The starting design is a 75-residue helical minibinder that settles into no reliable position on its target, a PTS EIIB type-3 domain-containing protein from Enterococcus. Every structure and binding effect described here is computed, and none is measured.

Target: MSTAVVVYQSTPMIGTSKFPSGNILGMFKQKKLVSQLNQALEKKGSNWLAVLDDSIADIDLIAQRADAIICVPGLQKQFDFKDYPKEKVFYFDSLSYHELVLDKVIDFLELIKKRKG

Starting binder: SYAVIDQLKEYADFIEKPEARRRMSAYLSRLDNPGNVSKAEKVTAISILIAQFKDEGEPEKVKALQSLMQFVLNN

Predicted starting complex, target first:
């Protein structure tokens, strides 16, 4: 079982926000993304499980469990990945995230699985 | 008067990544047909553009779009 961690907050060490970039409705979007992604991965027979980050964007904790990182739009310039392999990070484009278009992120995860192999 | 949706179409033309630019322009054209774009649709489209320009490192466009968001929310 491989774990993909969905990150939706900026790095906490600089200008930290206690909340994601939204209200309670923003939390439902991230949860809906994870639910739909896991549904699609299971239907495809994948060994990937997507989870929401619960560490308040602590890259050291995320890296311990993440076989891949899925980054929501708007964080590409604001999240410090440190030494985490850049080829294991997927960035949602903003419109695809809004429409929950999952084909590219699923293809990305399957590509990593083959390399790990 | 210069409608919000038309301003958003102009912002979409400044997207640097060609695929994202094309897709955003198509999205805005679909919203604007037949030209009755709701407040919720405007708020959503502005939010999408803000995140796009944050990723492209365009802080002046982000600030301008945040101001447009406040106008839409107040009207």
């Amino acid at each position: 079982m491989s774990t993909a961690v969905v990150v939706y907050q900026s790095t906490p060490m600089i200008g930290t926000s206690k909340f994601p970039s939204g209200n309670i409705l923003g939390m439902f979007k991230q949860k809906k993304l994870v639910s739909q992604l896991n549904q699609a991965l299971e239907k495809k027979g994948s060994n990937w499980l997507a989870v929401l980050d619960d560490s308040i964007a602590d890259i050291d904790l995320i890296a311990q469990r993440a076989d891949a990182i899925i980054c929501v739009p708007g964080l590409q310039k604001q999240f410090d990945f440190k030494d985490y392999p850049k080829e294991k990070v997927f960035y949602f484009d903003s419109l695809s995230y809004h429409e929950l278009v999952l084909d590219k992120v699923i293809d990305f995860l399957e590509l990593i699985k083959k390399r790990k192999g | 008067s210069y409608a919000v949706i038309d301003q958003l179409k102009e912002y979409a033309d400044f997207i640097e990544k060609p695929e994202a630019r094309r897709r955003m322009s198509a999205y805005l054209s679909r919203l604007d047909n037949p030209g009755n774009v709701s407040k919720a649709e405007k708020v959503t489209a502005i939010s999408i553009l803000i995140a796009q320009f944050k990723d492209e490192g365009e802080p002046e466009k982000v600030k301008a779009l945040q101001s447009l968001m406040q106008f839409v929310l107040n009207n």

Each substitution is made in the binder and compared with the current lead, initially the starting design.

Does I48->M, in helix 3, make a better binder? With the binder unsettled, I48 has no contacts to go by.

Prediction: No, a poorer one. The variant remains unsettled, so there are no contacts to explain why.

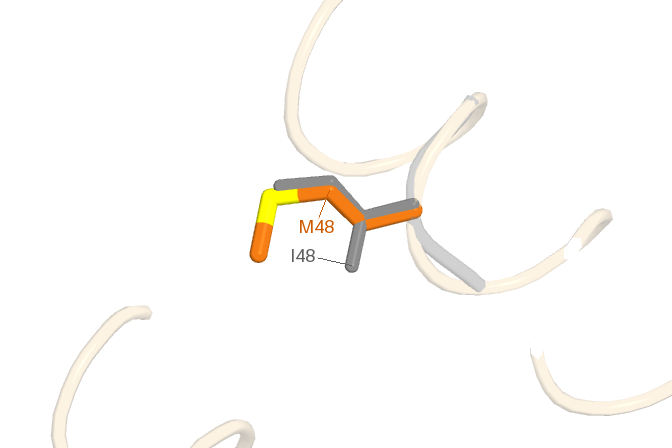
I48->M, with no target residue close enough to draw; close-ups show old side chains gray, new ones orange and target residues blue. Here and below, any dashes link polar atoms that lie close in one sampled model; a bond that most other predictions lack is treated as absent in the text.

Is G57->W favourable for binding? This loop glycine has no established partner either.

Prediction: No, unfavourable. There is still no clear pose, and the loop may need backbone angles that come more easily to glycine.

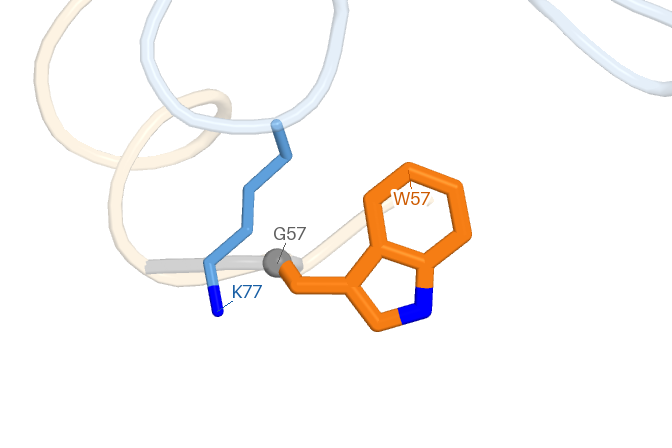
G57->W, with target K77.

Would ordering A51->L give a better binder? A51 is a small helix 3 residue with no defined contacts.

Prediction: Yes, a better binder. A pose emerges, with L51 against target P73. Leucine's longer nonpolar side chain probably reaches a surface that alanine cannot. This variant becomes the current lead.

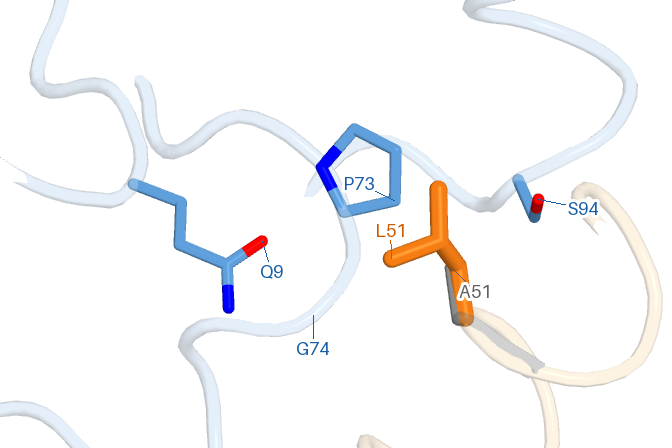
A51->L, with target Q9, P73, G74 and S94.

Is the D55->Q version stronger? In helix 3, D55 hydrogen-bonds to the backbone of target loop residues G74, L75 and Q76.

Prediction: No, far weaker. The binder loses its defined position. Glutamine can hydrogen-bond too, but its extra carbon may carry the polar tip out of register with the loop.

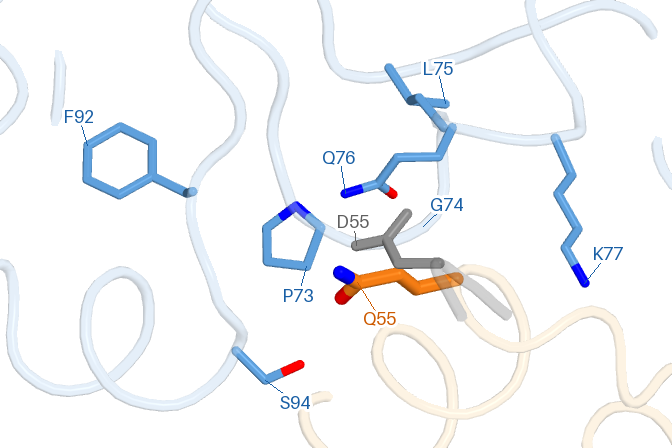
D55->Q, with the target's P73 to K77 loop, F92 and S94.

Is R23->W a favourable change? From helix 2, R23 forms salt bridges with target D93 and E99, hydrogen-bonds to S96 and rests against L95.

Prediction: No, strongly unfavourable. No dependable pose survives, probably because tryptophan offers no positive charge to this acidic patch.

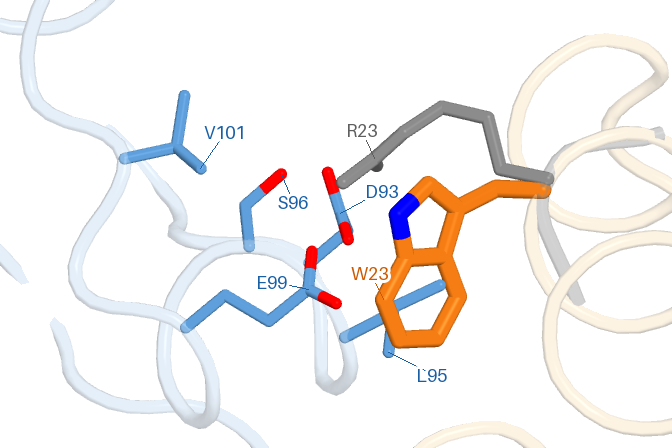
R23->W overlaid on the lead's pose, with target D93, L95, S96 and E99.

Would L51->F/L65->A improve on the current lead? L51 touches target P73, while L65, in helix 4, has no lasting contact with the target.

Prediction: No, a much worse binder, with no clear placement. The ring may crowd the site, or trimming L65 may loosen the binder's fold; the pair cannot tell us which.

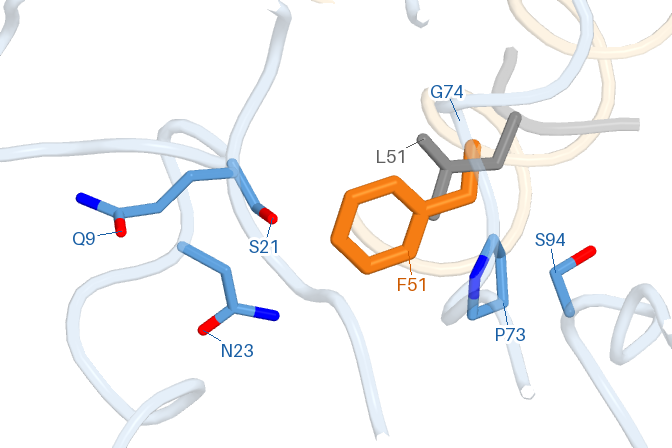
L51->F, with target residues including P73, G74 and S94.

Does Y27->S/I48->T bind better? Y27, in helix 2, lies against target L95. I48 touches target S94, L95 and H98, and has a backbone hydrogen bond with S94.

Prediction: No, far more poorly. The pose dissolves. Both replacements are smaller and remove nonpolar surface around target L95, a plausible cause, though their shares are unknown.

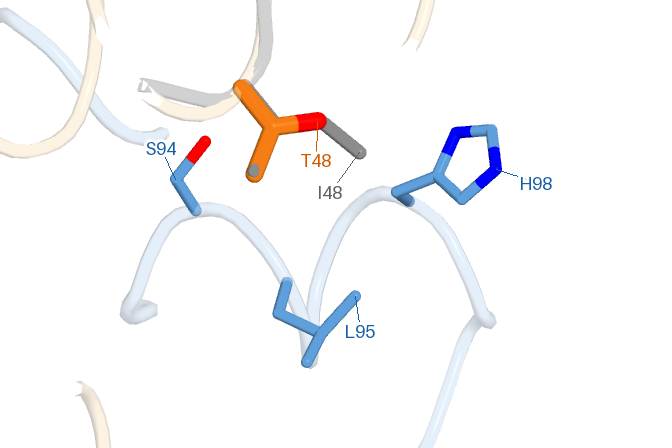
I48->T overlaid on the lead's pose, with target S94, L95 and H98.

Is I48->S favourable on its own? Y27 stays, and only the isoleucine against target S94, L95 and H98 changes.

Prediction: No, highly unfavourable, again with no settled pose. Serine probably leaves a gap. Since the similarly sized methionine also fared worse in the starting design, isoleucine's branched shape may matter along with its bulk.

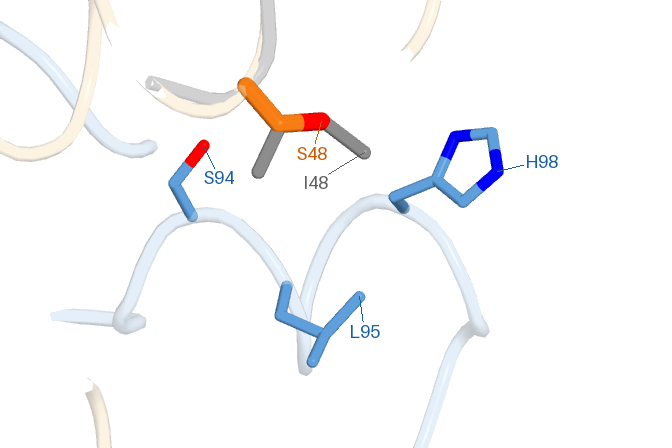
I48->S overlaid on the lead's pose, with target S94, L95 and H98.

Would ordering A20->L/S47->E be an upgrade? Neither A20 in helix 2 nor S47 in helix 3 touches the target consistently.

Prediction: Yes, a much better binder. L20 meets target D93 and E47 meets target L25, so the longer side chains may widen the interface, though neither can claim the gain alone. It comes even as R23 lets go of target L95 and E99 and nears the like-charged K104. Both substitutions enter the current lead.

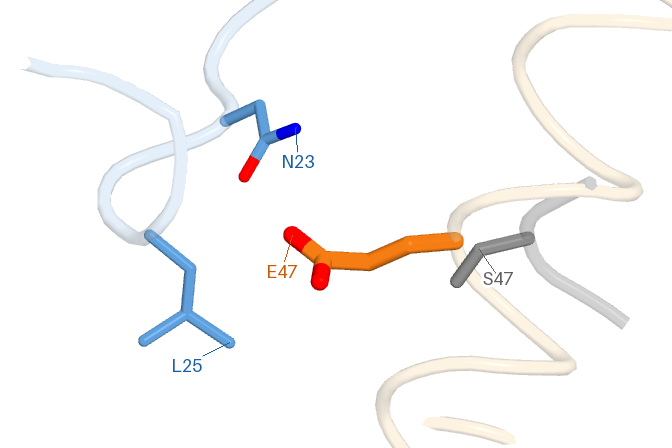
S47->E, with target N23 and L25.

Is the R23->D version the better binder? R23 now pairs with target D93, hydrogen-bonds to S96 and sits near the positive K104.

Prediction: No, a far poorer one, without a reliable pose. Any relief near target K104 is presumably outweighed by setting a negative charge against D93. As with tryptophan, the salt bridge is no longer possible.

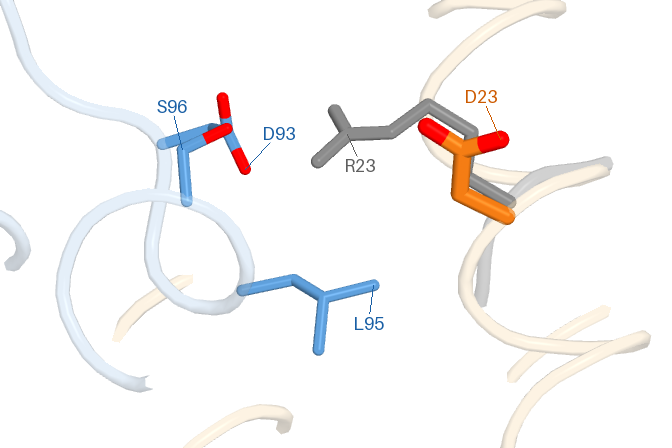
R23->D overlaid on the lead's pose, with target D93, L95 and S96.

Does L51->R favour binding? L51 now nestles against target P73, G74 and S94.

Prediction: No, it is strongly unfavourable. R51 touches target P73 and hydrogen-bonds to its backbone, and R23 regains target L95, but position 51 loses G74 and S94. The new bond probably cannot pay for putting a long, charged side chain where leucine fits snugly.

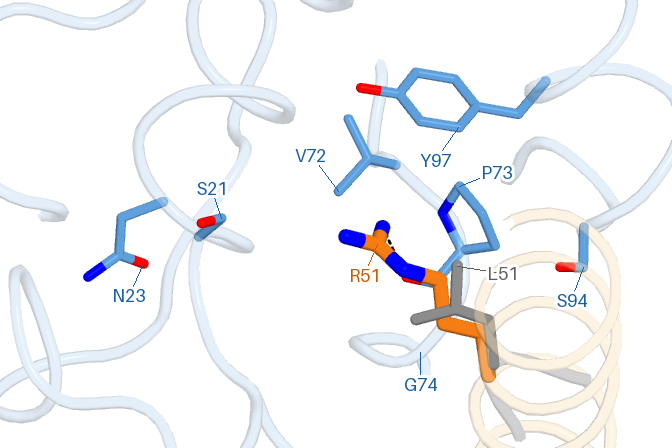
L51->R, with target residues including P73, G74, S94 and Y97.

Would A40->E give a better binder? A40, in helix 3, has no persistent target contact.

Prediction: Yes, a better one. E40 has no persistent contact either, although R23 returns to target L95. The contacts do not really explain the gain; longer-range charge effects or helix stability might. E40 is carried forward in the current lead.

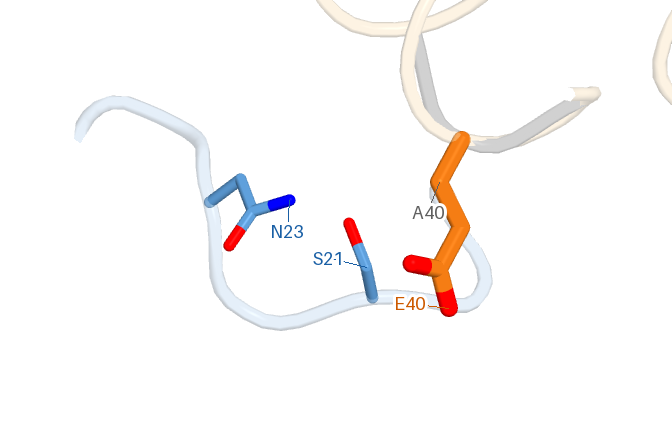
A40->E, with target S21 and N23.

Is the L20->Y version stronger? L20 leans on target D93.

Prediction: No, weaker. Y20 touches the same residue and finds no new partner, so the reason is unclear. A rigid ring may simply fit less comfortably.

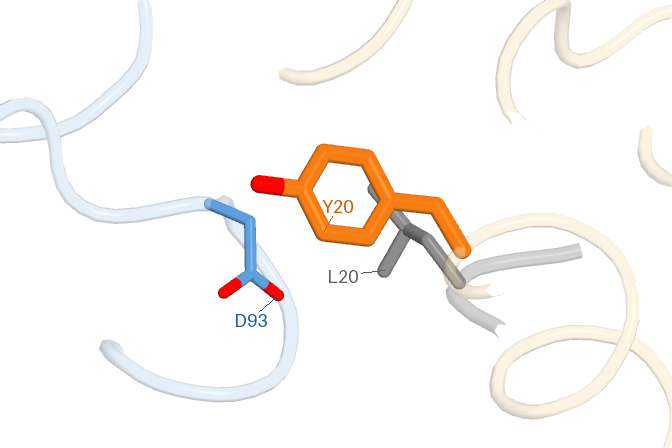
L20->Y, with target D93.

Is D55->N a favourable change? D55 still bonds to the backbone of target G74, L75 and Q76, and lies against G74 and Q76.

Prediction: Neutral, so the current lead keeps D55. N55 preserves those hydrogen bonds and adds one to the backbone of target F92, while binder Q52 bonds to the backbone of target S94. Some packing is lost, including M24 on target L95 and L51 on target S94. Set beside the glutamine variant, this suggests that length matters more than charge here.

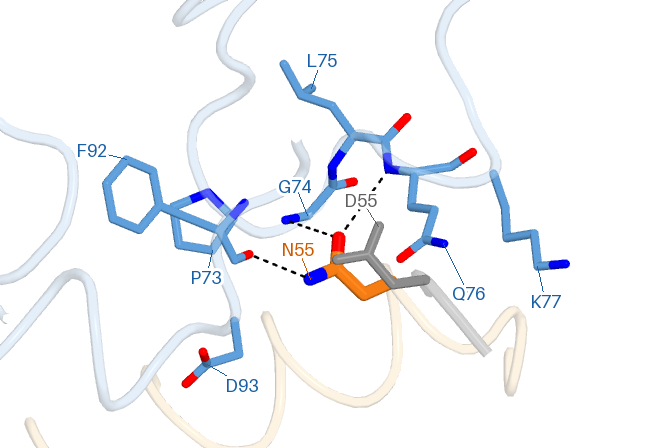
D55->N, with the target's P73 to K77 loop, F92 and D93.

Would ordering L20->F/L51->V improve matters? L20 touches target D93, and L51 spans target L25, P73, G74 and S94.

Prediction: No, a much worse binder. F20 reaches target D93, S94 and L95, and new hydrogen bonds link Y27 to target H98 and E47 to the backbone of target I24. But V51 loses target L25 and G74. Valine may underfill its site, though the ring at 20 could also be responsible. New contacts alone do not guarantee a gain.

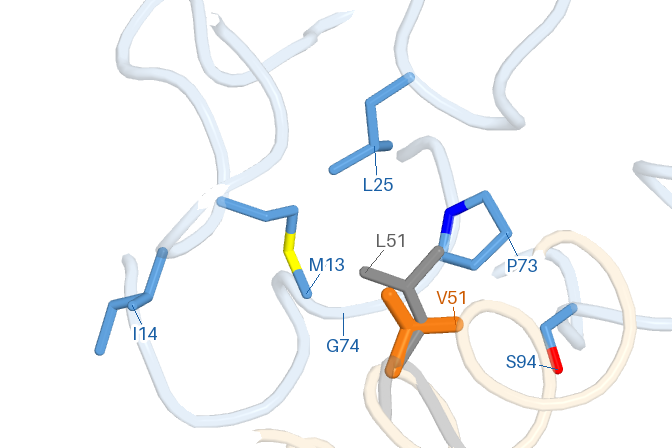
L51->V, with target residues including L25, P73, G74 and S94.

Does E47->S, which restores the original residue, make a better binder? E47 currently rests against target I24.

Prediction: No, a poorer one. S47 still touches target I24, but M24 loses target L95 and Y27 loses target H98. Glutamate may help seat the binder as a whole, and this reversal suggests it contributed to the earlier paired gain.

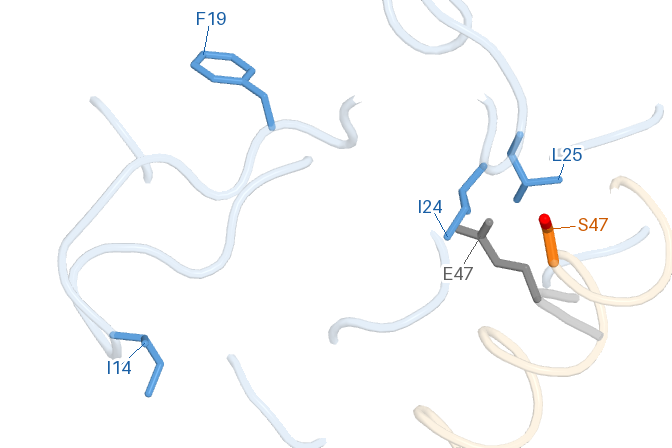
E47->S, with target I14, F19, I24 and L25.

The best design overall carries A20->L/A40->E/S47->E/A51->L. It is predicted to bind far better than the start, with a well-defined interface.

Final binder: SYAVIDQLKEYADFIEKPELRRRMSAYLSRLDNPGNVSKEEKVTAIEILILQFKDEGEPEKVKALQSLMQFVLNN

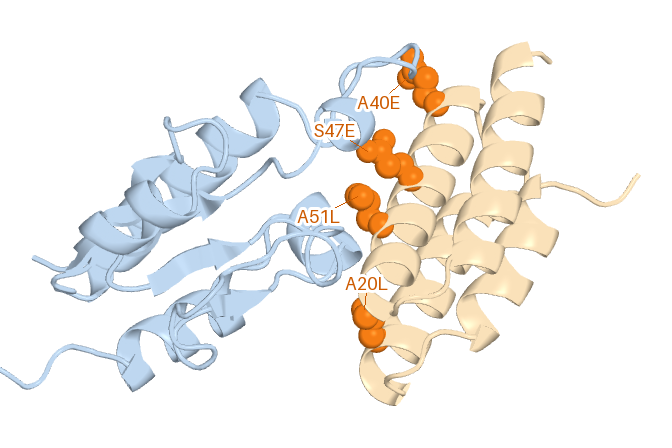
The final complex, with the target pale blue, the binder pale orange and the side chains changed from the start as orange spheres.

The predictions favor a binder that covers the target's nonpolar patches closely and anchors itself with polar side chains on either side. In helix 3, position 51 does best with leucine, against target L25, P73, G74 and S94. Position 48 prefers isoleucine against target S94 and H98. Position 55 needs a short hydrogen-bonding side chain, aspartate or asparagine, for the backbone of target G74 to Q76. Glutamate is favored at 47, beside target I24, and at 40, for less obvious reasons.

In helix 2, the predictions favor arginine at 23, paired with target D93, and leucine over tyrosine at 20. Binder M24 and Y27 cover target L95, R30 forms a salt bridge with target E99, and helix 4's L73 touches target P20, though none of these is tested alone.

The modelled results argue against removing the positive charge at 23, lengthening 55, shrinking 47 or 48, or putting arginine at 51. Aromatic rings at 20, 51 and 57 and valine at 51 also appear only in poorer variants, although some share the blame with a second substitution.